Nanobody mutations against a DUF2188 domain-containing protein

The target is a DUF2188 domain-containing protein from Bacteroidota: MSLDNYDMYKDGDNWAIKKRGNDKNTKVFKDLNKTEATQQAAALLKEKGNASLKIRKENGQIQEERTYPRSADPKNSPG

The starting nanobody, numbered sequentially along the chain: QVQLVETGGGLVQPGGSLRLSCAASGFTFSETAMGWARQVPGKGLEWVSYILSPTTKFYQDSVKGRFTISRDNAKSTVYLQMNSLKPEDTAVYYCATEGYTGTGDNGFVSWGQGTQVTVSS

This is the structural model for those sequences.
């Protein structure tokens, strides 16, 4: 079963998530810092299930990747 | 199998422009983050730019404002428009696909053969 792949990235002044293949953001996290935005993104993807999230630095480089549900996460990352 | 073919390199004077193209095949192009890296003589490989979608792009500080990455999902092609070229931009430029955290050099996992860009008077 394939995962749905998402990126979390800085979009202007806001953090956002976008599903790979889509041109529009799935969600923009207005007035949140990276930690707060990541917590909300995690909640969305946990509810969806079967998703991967690449969390990026402001310069676009990958910082970390998480899989939802977390039991399927190949990197054993917290979050 | 993944295949990436870069074209468009060459010799150009300082201040000049070049447009690099990368034809891709063997994978779901529209769902794959792409990028450019360069091998500068006497230095290691360094990332230049990433593109996640037609509107989501990132640049190394040294090229920001001068280089523009783009992609055409219908043609499975990535481009790098290089303007205001400087001698320090001289390098072999590689098109690459992105992997997940902990794989590949600078996050990249599959590479083309490269195209030489030489900026010299």
């Amino acid at each position: 079963m394939s995962l749905d792949n998402y990126d979390m990235y800085k979009d202007g002044d806001n953090w956002a998530i976008k599903k790979r293949g889509n041109d529009k953001n799935t969600k923009v996290f207005k007035d949140l810092n990276k930690t707060e935005a990541t917590q909300q993104a995690a909640a969305l993807l946990k509810e969806k299930g079967n998703a991967s999230l690449k969390i990026r630095k402001e310069n676009g480089q990958i910082q970390e990747e998480r899989t939802y549900p977390r039991s399927a996460d190949p990197k054993n990352s917290p979050g | 199998q993944v295949q990436l073919v870069e074209t468009g390199g060459g010799l150009v004077q300082p201040g000049g422009s070049l447009r690099l193209s990368c034809a891709a095949s063997g994978f779901t192009f529209s769902e794959t983050a792409m990028g450019w890296a360069r091998q500068v003589p006497g230095k290691g490989l360094e990332w230049v730019s990433y593109i996640l979608s037609p509107t989501t792009k990132f640049y190394q500080d040294s090229v920001k404002g001068r280089f523009t990455i783009s992609r055409d999902n219908a043609k499975s092609t990535v481009y790098l428009q290089m303007n205001s070229l400087k001698p320090e931009d001289t390098a072999v430029y590689y098109c690459a696909t992105e992997g997940y955290t902990g794989t590949g050099d600078n996050g990249f996992v599959s590479w083309g053969q490269g195209t030489q860009v030489t900026v010299s008077s």

All structures and binding outcomes here come from prediction, and none has been measured.

1. The first candidate changes the binder's CDR2, with S to N at position 53 and F to V at position 58. In the parent sequence, S53 hydrogen-bonds to target K18, and F58 rests against target Y9, N59 and G60. The candidate ranks far worse and has no reliable pose. Valine may be too short to replace the ring, though either mutation could be responsible.

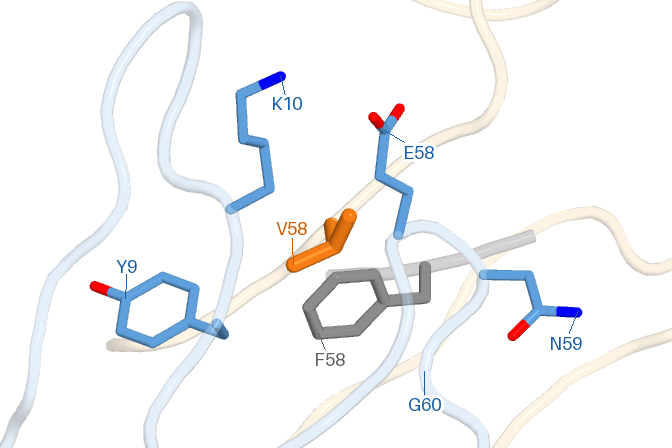
F to V at position 58, with the old side chain gray, the new one orange, and target residues including Y9, N59 and G60 blue. Here and below, any dashes link polar atoms that lie close in one sampled model; the text follows the consensus of the predictions, so the two can differ.

2. The same two contact residues change again: S to Y at position 53 and F to N at position 58. This pair underperforms in silico, and its placement is uncertain. A small polar amide is probably a poor substitute for phenylalanine against target Y9.

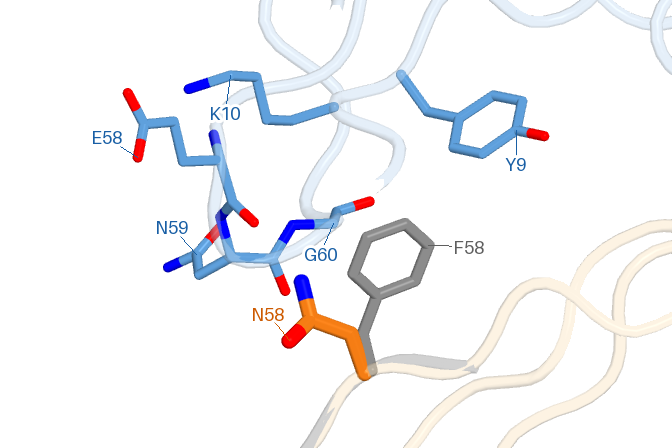
F to N at position 58, overlaid on the parent pose near target Y9, N59 and G60.

3. Next come E to T at position 31 in CDR1 and G to M at position 99 in CDR3. E31 lies against target R20, while G99 grazes target K54. Binding is predicted to be weaker, with no dependable pose. Removing an acid beside an arginine may cost some attraction.

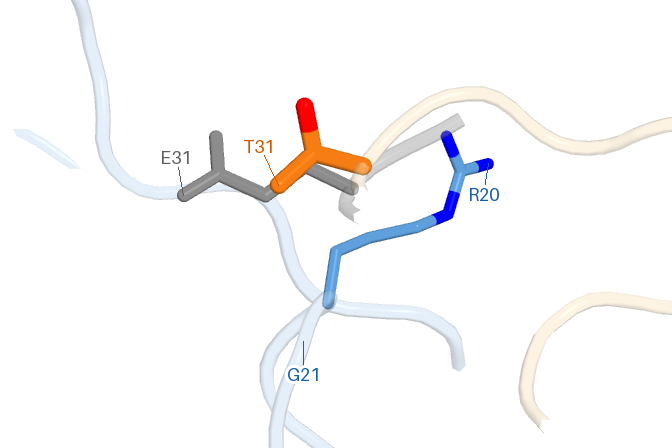
E to T at position 31, beside target R20 and G21.

4. This candidate pairs S to Y at position 30 in CDR1 with L to K at position 52 in CDR2. S30 just reaches target G21, and L52 sits against target D7 and R56. It underperforms badly in silico and cannot be placed with confidence. Lysine could pair with the aspartate, but a partly buried positive charge beside the arginine may cost more.

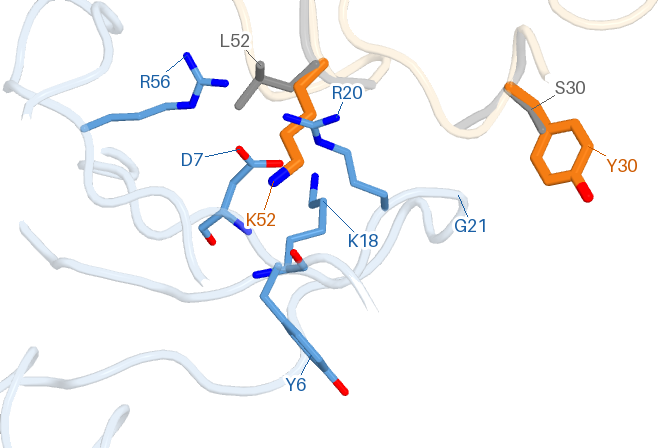
L to K at position 52 and S to Y at position 30, overlaid on the parent pose near target D7, G21 and R56.

5. Within CDR1, S to N at position 30 and E to Y at position 31 alter the faint contact with target G21 and the firmer one with target R20. The result ranks worse. N30 finds no consistent partner, and Y31 lies on target G21 instead of R20. The ring apparently does not make up for the lost glutamate.

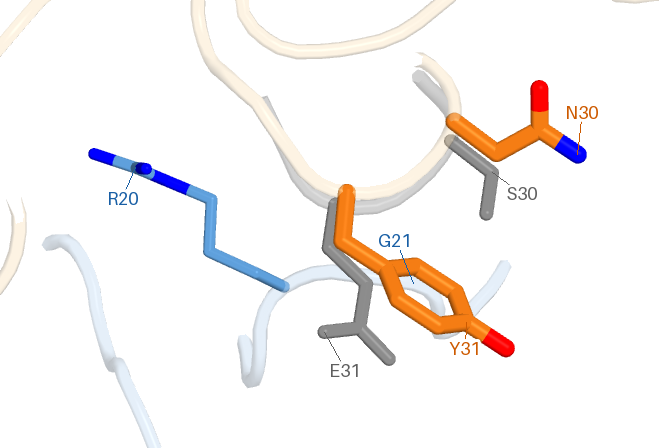
E to Y at position 31 and S to N at position 30, beside target R20 and G21.

6. Here F to L at position 58 accompanies G to F at position 99. F58 covers target Y9, N59 and G60, whereas G99 hardly meets target K54. Predicted binding is much weaker, and no clear pose emerges. Leucine is hydrophobic but lacks a flat aromatic face, and a ring replacing glycine may distort CDR3.

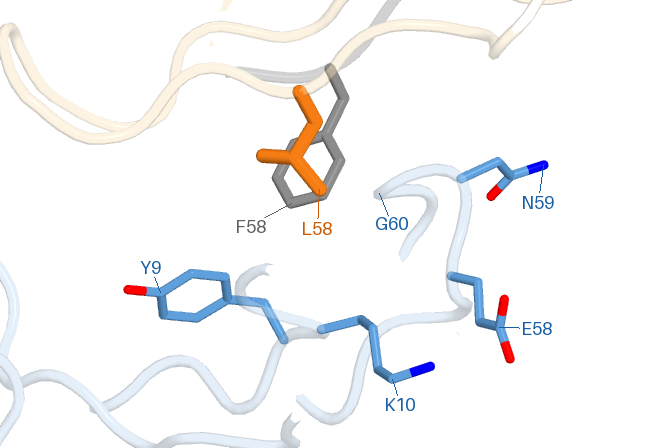
F to L at position 58, near target Y9, N59 and G60.

7. The mutations are T to A at position 55, where CDR2 brushes target K18 and D23, and F to Y at position 58, over target Y9, N59 and G60. This candidate ranks far worse, without a trustworthy pose. The added hydroxyl at 58 may fit poorly, or the one removed at 55 may matter.

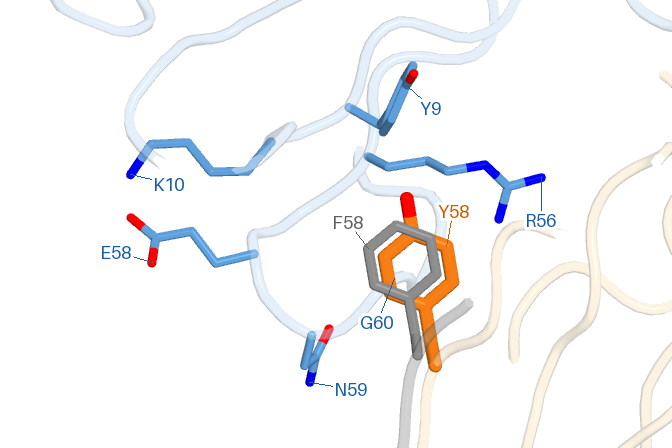
F to Y at position 58, near target Y9, R56, N59 and G60.

8. E to D at position 31 shortens the side chain touching target R20, and Y to G at position 100 removes the CDR3 ring touching target E65. The pair underperforms in silico, leaving the pose unresolved. Lost reach and a more flexible CDR3 are both plausible causes.

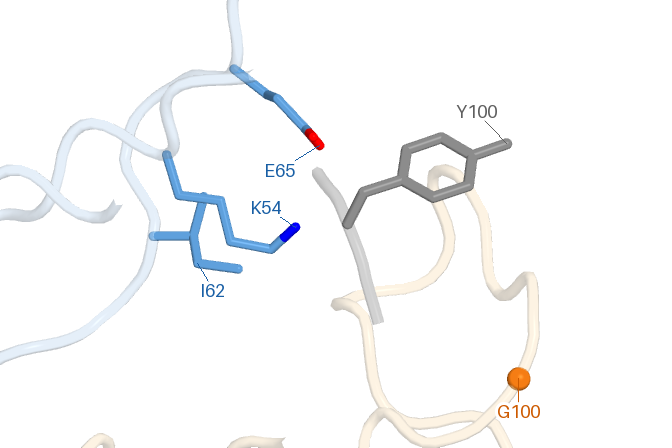
Y to G at position 100, overlaid on the parent pose near target K54, I62 and E65.

9. T to W at position 32 in CDR1 and T to I at position 101 in CDR3 replace residues that only skim target R20 and E65, respectively. The candidate is predicted to bind more weakly. Its contacts are uncertain, but larger hydrophobic groups may be ill suited to these charged neighbours.

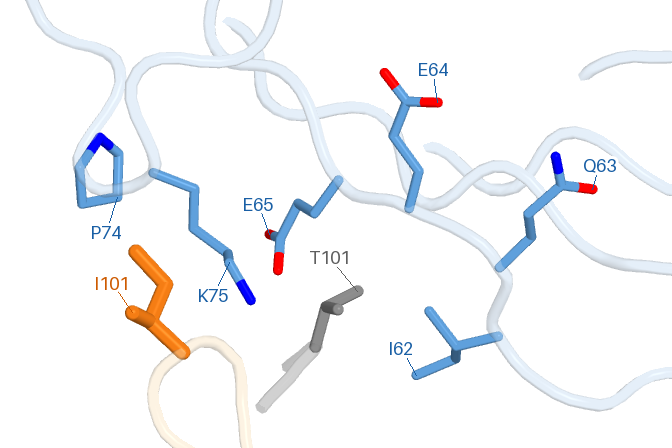
T to I at position 101, overlaid on the parent pose near target I62 and E65.

10. S to N at position 53 returns, now with T to P at position 55. S53 hydrogen-bonds to target K18, and T55 lightly touches target K18 and D23. The combination ranks far worse and gives no reliable complex. Proline restricts the backbone and removes a hydrogen-bond donor, which could disturb this CDR2 turn.

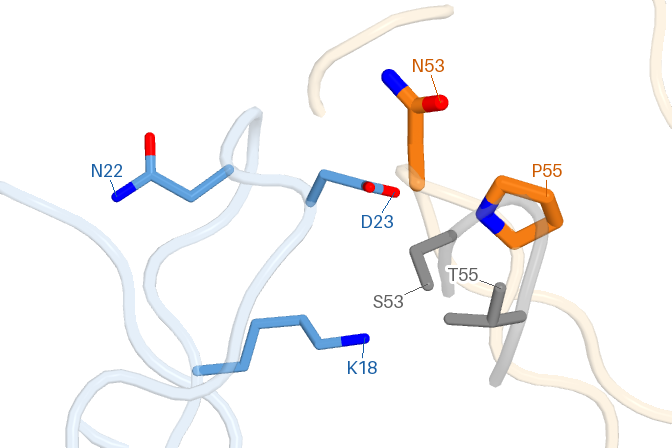
S to N at position 53 and T to P at position 55, near target K18, N22 and D23.

11. This candidate carries T to F at position 56 in CDR2 and G to L at position 102 in CDR3. T56 contacts target Y9 and hydrogen-bonds to target K18, while G102 grazes target K75. Expected binding falls sharply, and the pose is doubtful. Phenylalanine cannot replace threonine's hydroxyl, and either larger side chain might crowd the interface.

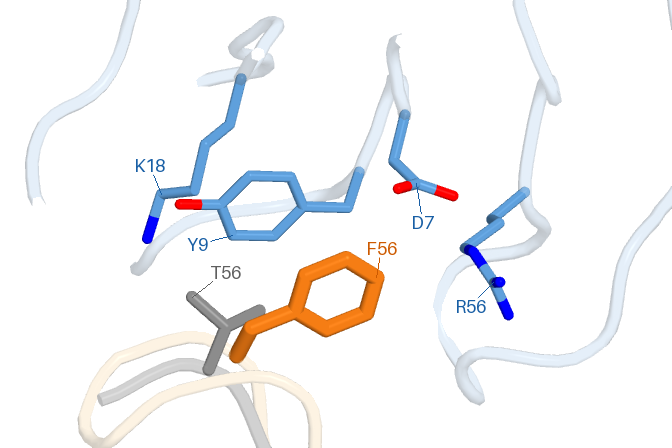
T to F at position 56, among target D7, Y9, K18 and R56.

12. In CDR2, Y to R at position 50 joins T to S at position 55. Y50 lies against target G60 and Q61, and T55 brushes target K18 and D23. The candidate far outperforms the starting design in silico and becomes the parent sequence. R50 keeps both contacts and adds a hydrogen bond to the backbone of target N59, while S55 only grazes target D23. The pose shifts, bringing binder P54 onto target G21 and N22 and binder T101 onto target I62. Binder E98 moves away from the like-charged target D7, although binder W47 loses target Q61 and binder S53 loses its bond to target K18. The new backbone bond and reduced repulsion may explain the gain, but neither mutation can be credited alone.

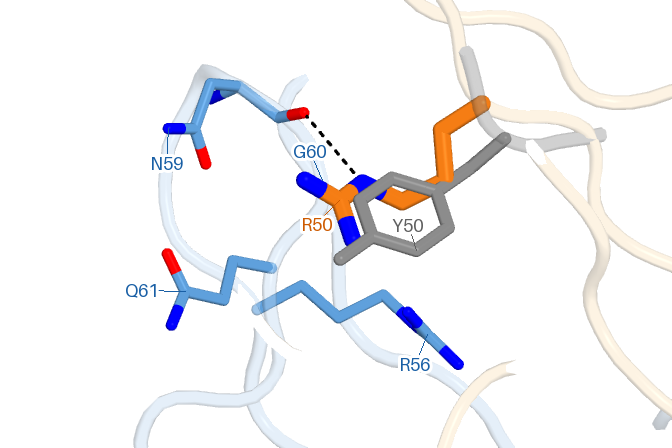
Y to R at position 50, near target N59, G60 and Q61.

13. Next are L to V at position 52, which sits against target D7 and R56, and N to F at position 106, where CDR3 just reaches target Q61. This candidate is predicted to bind more tightly, so both mutations carry forward. V52 touches target D7, R20 and R56 only lightly, while F106 settles against target K54, I62 and E65. Binder S53 gains hydrogen bonds to target K18 and D23, and binder S55 gains one to target K18. The recently acquired contacts of binder P54 and T101 disappear. The ring probably suits the isoleucine and the aliphatic stems around it, and the smaller valine may let CDR2 seat differently.

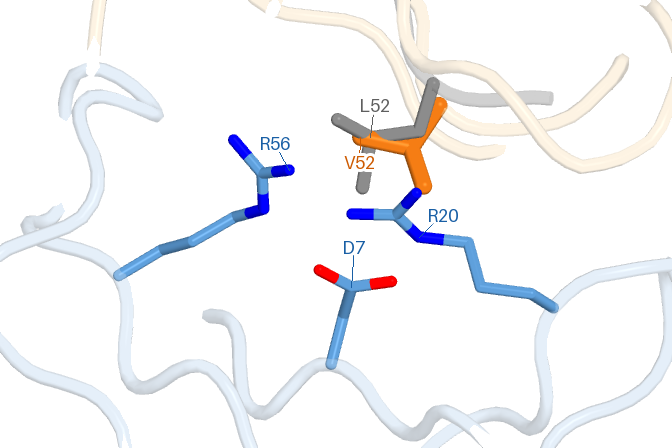
L to V at position 52, near target D7, R20 and R56.

14. S to N at position 53 is now paired with Y to K at position 100. In this parent sequence, S53 hydrogen-bonds to target K18 and D23, and Y100 has no consistent partner. The candidate ranks better and takes over as the parent sequence. N53 lies along target K18 and hydrogen-bonds to the backbone of target K19 and N22, while K100 forms a salt bridge with target E65. These gains seem to outweigh a lost bond from binder S55 to the backbone of target D23. The same asparagine appears in candidates 1 and 10, so its value may depend on the pose or be masked by the accompanying mutation.

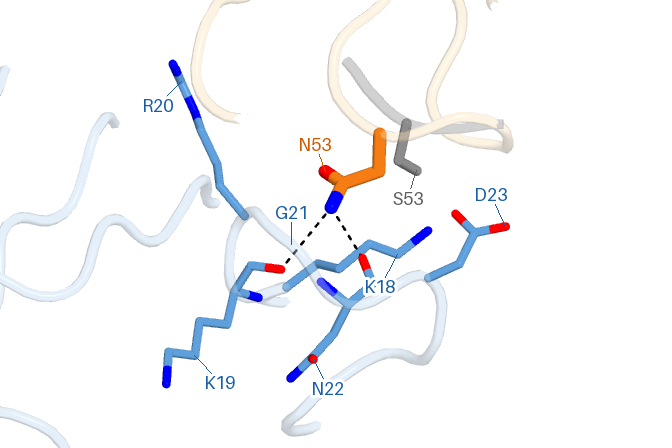
S to N at position 53, beside the target stretch from K18 to D23.

15. A to Y at position 33 in CDR1 comes with G to V at position 107 in CDR3. A33 skims target R20 and R56, and G107 makes no lasting contact. The candidate underperforms heavily in silico, with no credible pose. Tyrosine may crowd the two arginines that pair with binder E98, or valine may strain CDR3.

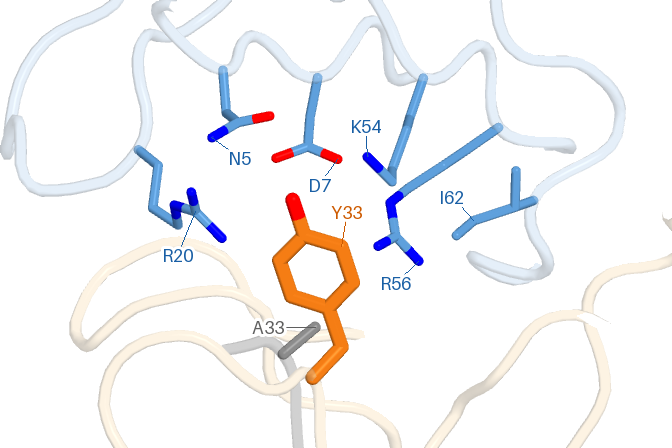
A to Y at position 33, near target D7, R20 and R56.

16. R to L at position 50 and N to T at position 53 replace residues that hydrogen-bond to the target backbone, at N59 for the first and at K19 and N22 for the second. Binding is predicted to be far weaker. L50 retains only target G60, and T53 bonds to target K18 and D23 instead. Binder W47, F58 and K100 also lose target N59, R56 and E65, respectively. This suggests that the backbone bonds help align the wider interface.

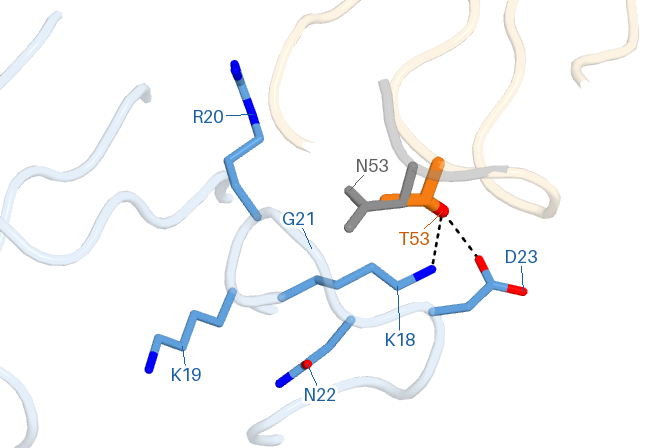
N to T at position 53, beside target K18, K19, N22 and D23.

17. This candidate combines A to Q at position 33, lightly touching target R20 and R56, with S to N at position 55, hydrogen-bonded to target K18 and D23. It ranks far worse. Q33 gains a hydrogen bond to target R56, but N55 merely brushes target K18, N22 and D23. Binder E31 loses its backbone bond to target R20, and binder N53 loses its hold on target K18 and K19. The larger side chains seem to disrupt more than they add.

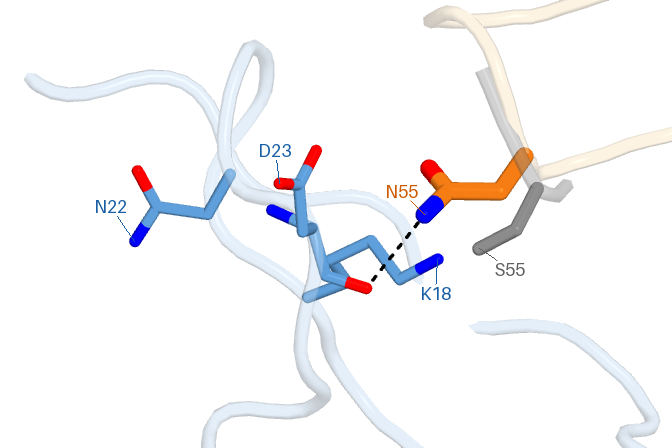
S to N at position 55, near target K18, N22 and D23.

18. R to P at position 50 accompanies V to E at position 52. R50 engages target N59, G60 and Q61, and V52 now rests on target R20. The candidate is predicted to bind much more weakly and has no settled pose. Proline cannot supply arginine's hydrogen bond and may distort the binder's backbone, while glutamate may be repelled by target D7.

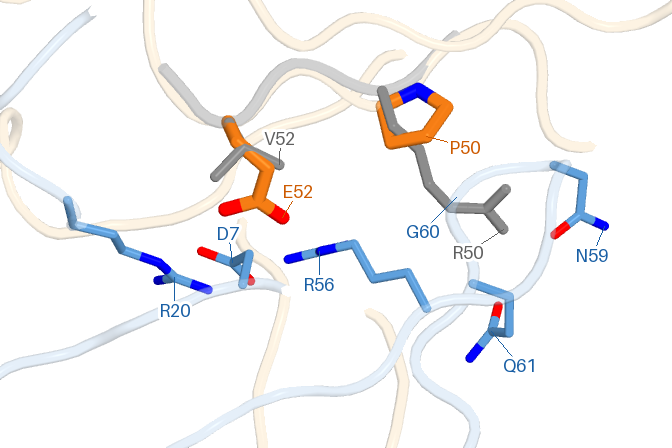
V to E at position 52 and R to P at position 50, overlaid on the parent pose near target D7, R20 and N59.

The best design is candidate 14, which ranks far better than the start and has a confidently predicted interface. It carries R50, V52, N53, S55, K100 and F106 as its mutated residues: QVQLVETGGGLVQPGGSLRLSCAASGFTFSETAMGWARQVPGKGLEWVSRIVNPSTKFYQDSVKGRFTISRDNAKSTVYLQMNSLKPEDTAVYYCATEGKTGTGDFGFVSWGQGTQVTVSS

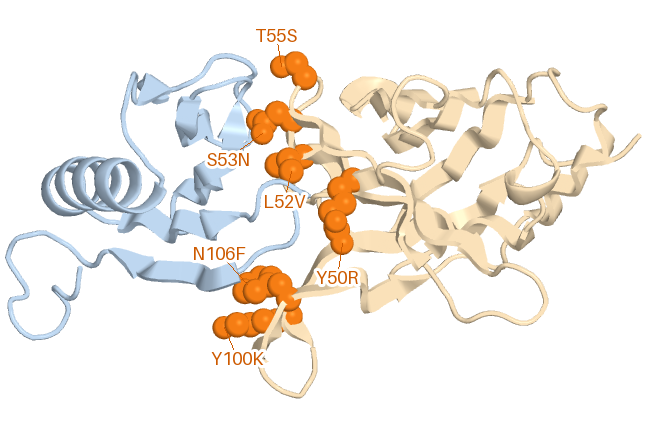
The final complex, with the target pale blue, the binder pale orange, and side chains that differ from the start as orange spheres.

The predictions favor a CDR2 that hydrogen-bonds to two regions of the target. Binder R50 reaches the backbone of target N59, with framework W47 alongside. Compact polar residues on the binder, N53, S55 and T56, engage the target stretch from K18 to D23. A small hydrophobic residue suits binder position 52, and phenylalanine suits position 58, against target Y9. Every candidate that replaces this phenylalanine ranks worse.

In CDR3, the predictions favor matched charges beside an aromatic contact: binder E98 with target R20 and R56, binder K100 with target E65, and binder F106 over target I62. In CDR1, they favor keeping E31, which hydrogen-bonds to target N5 and, through its backbone, to target R20.

On the binder, they disfavor added bulk at positions 33, 56 and 99, either charge at 52, and proline at 50 or 55. Because every candidate changes two residues, each of these single-position preferences remains an inference.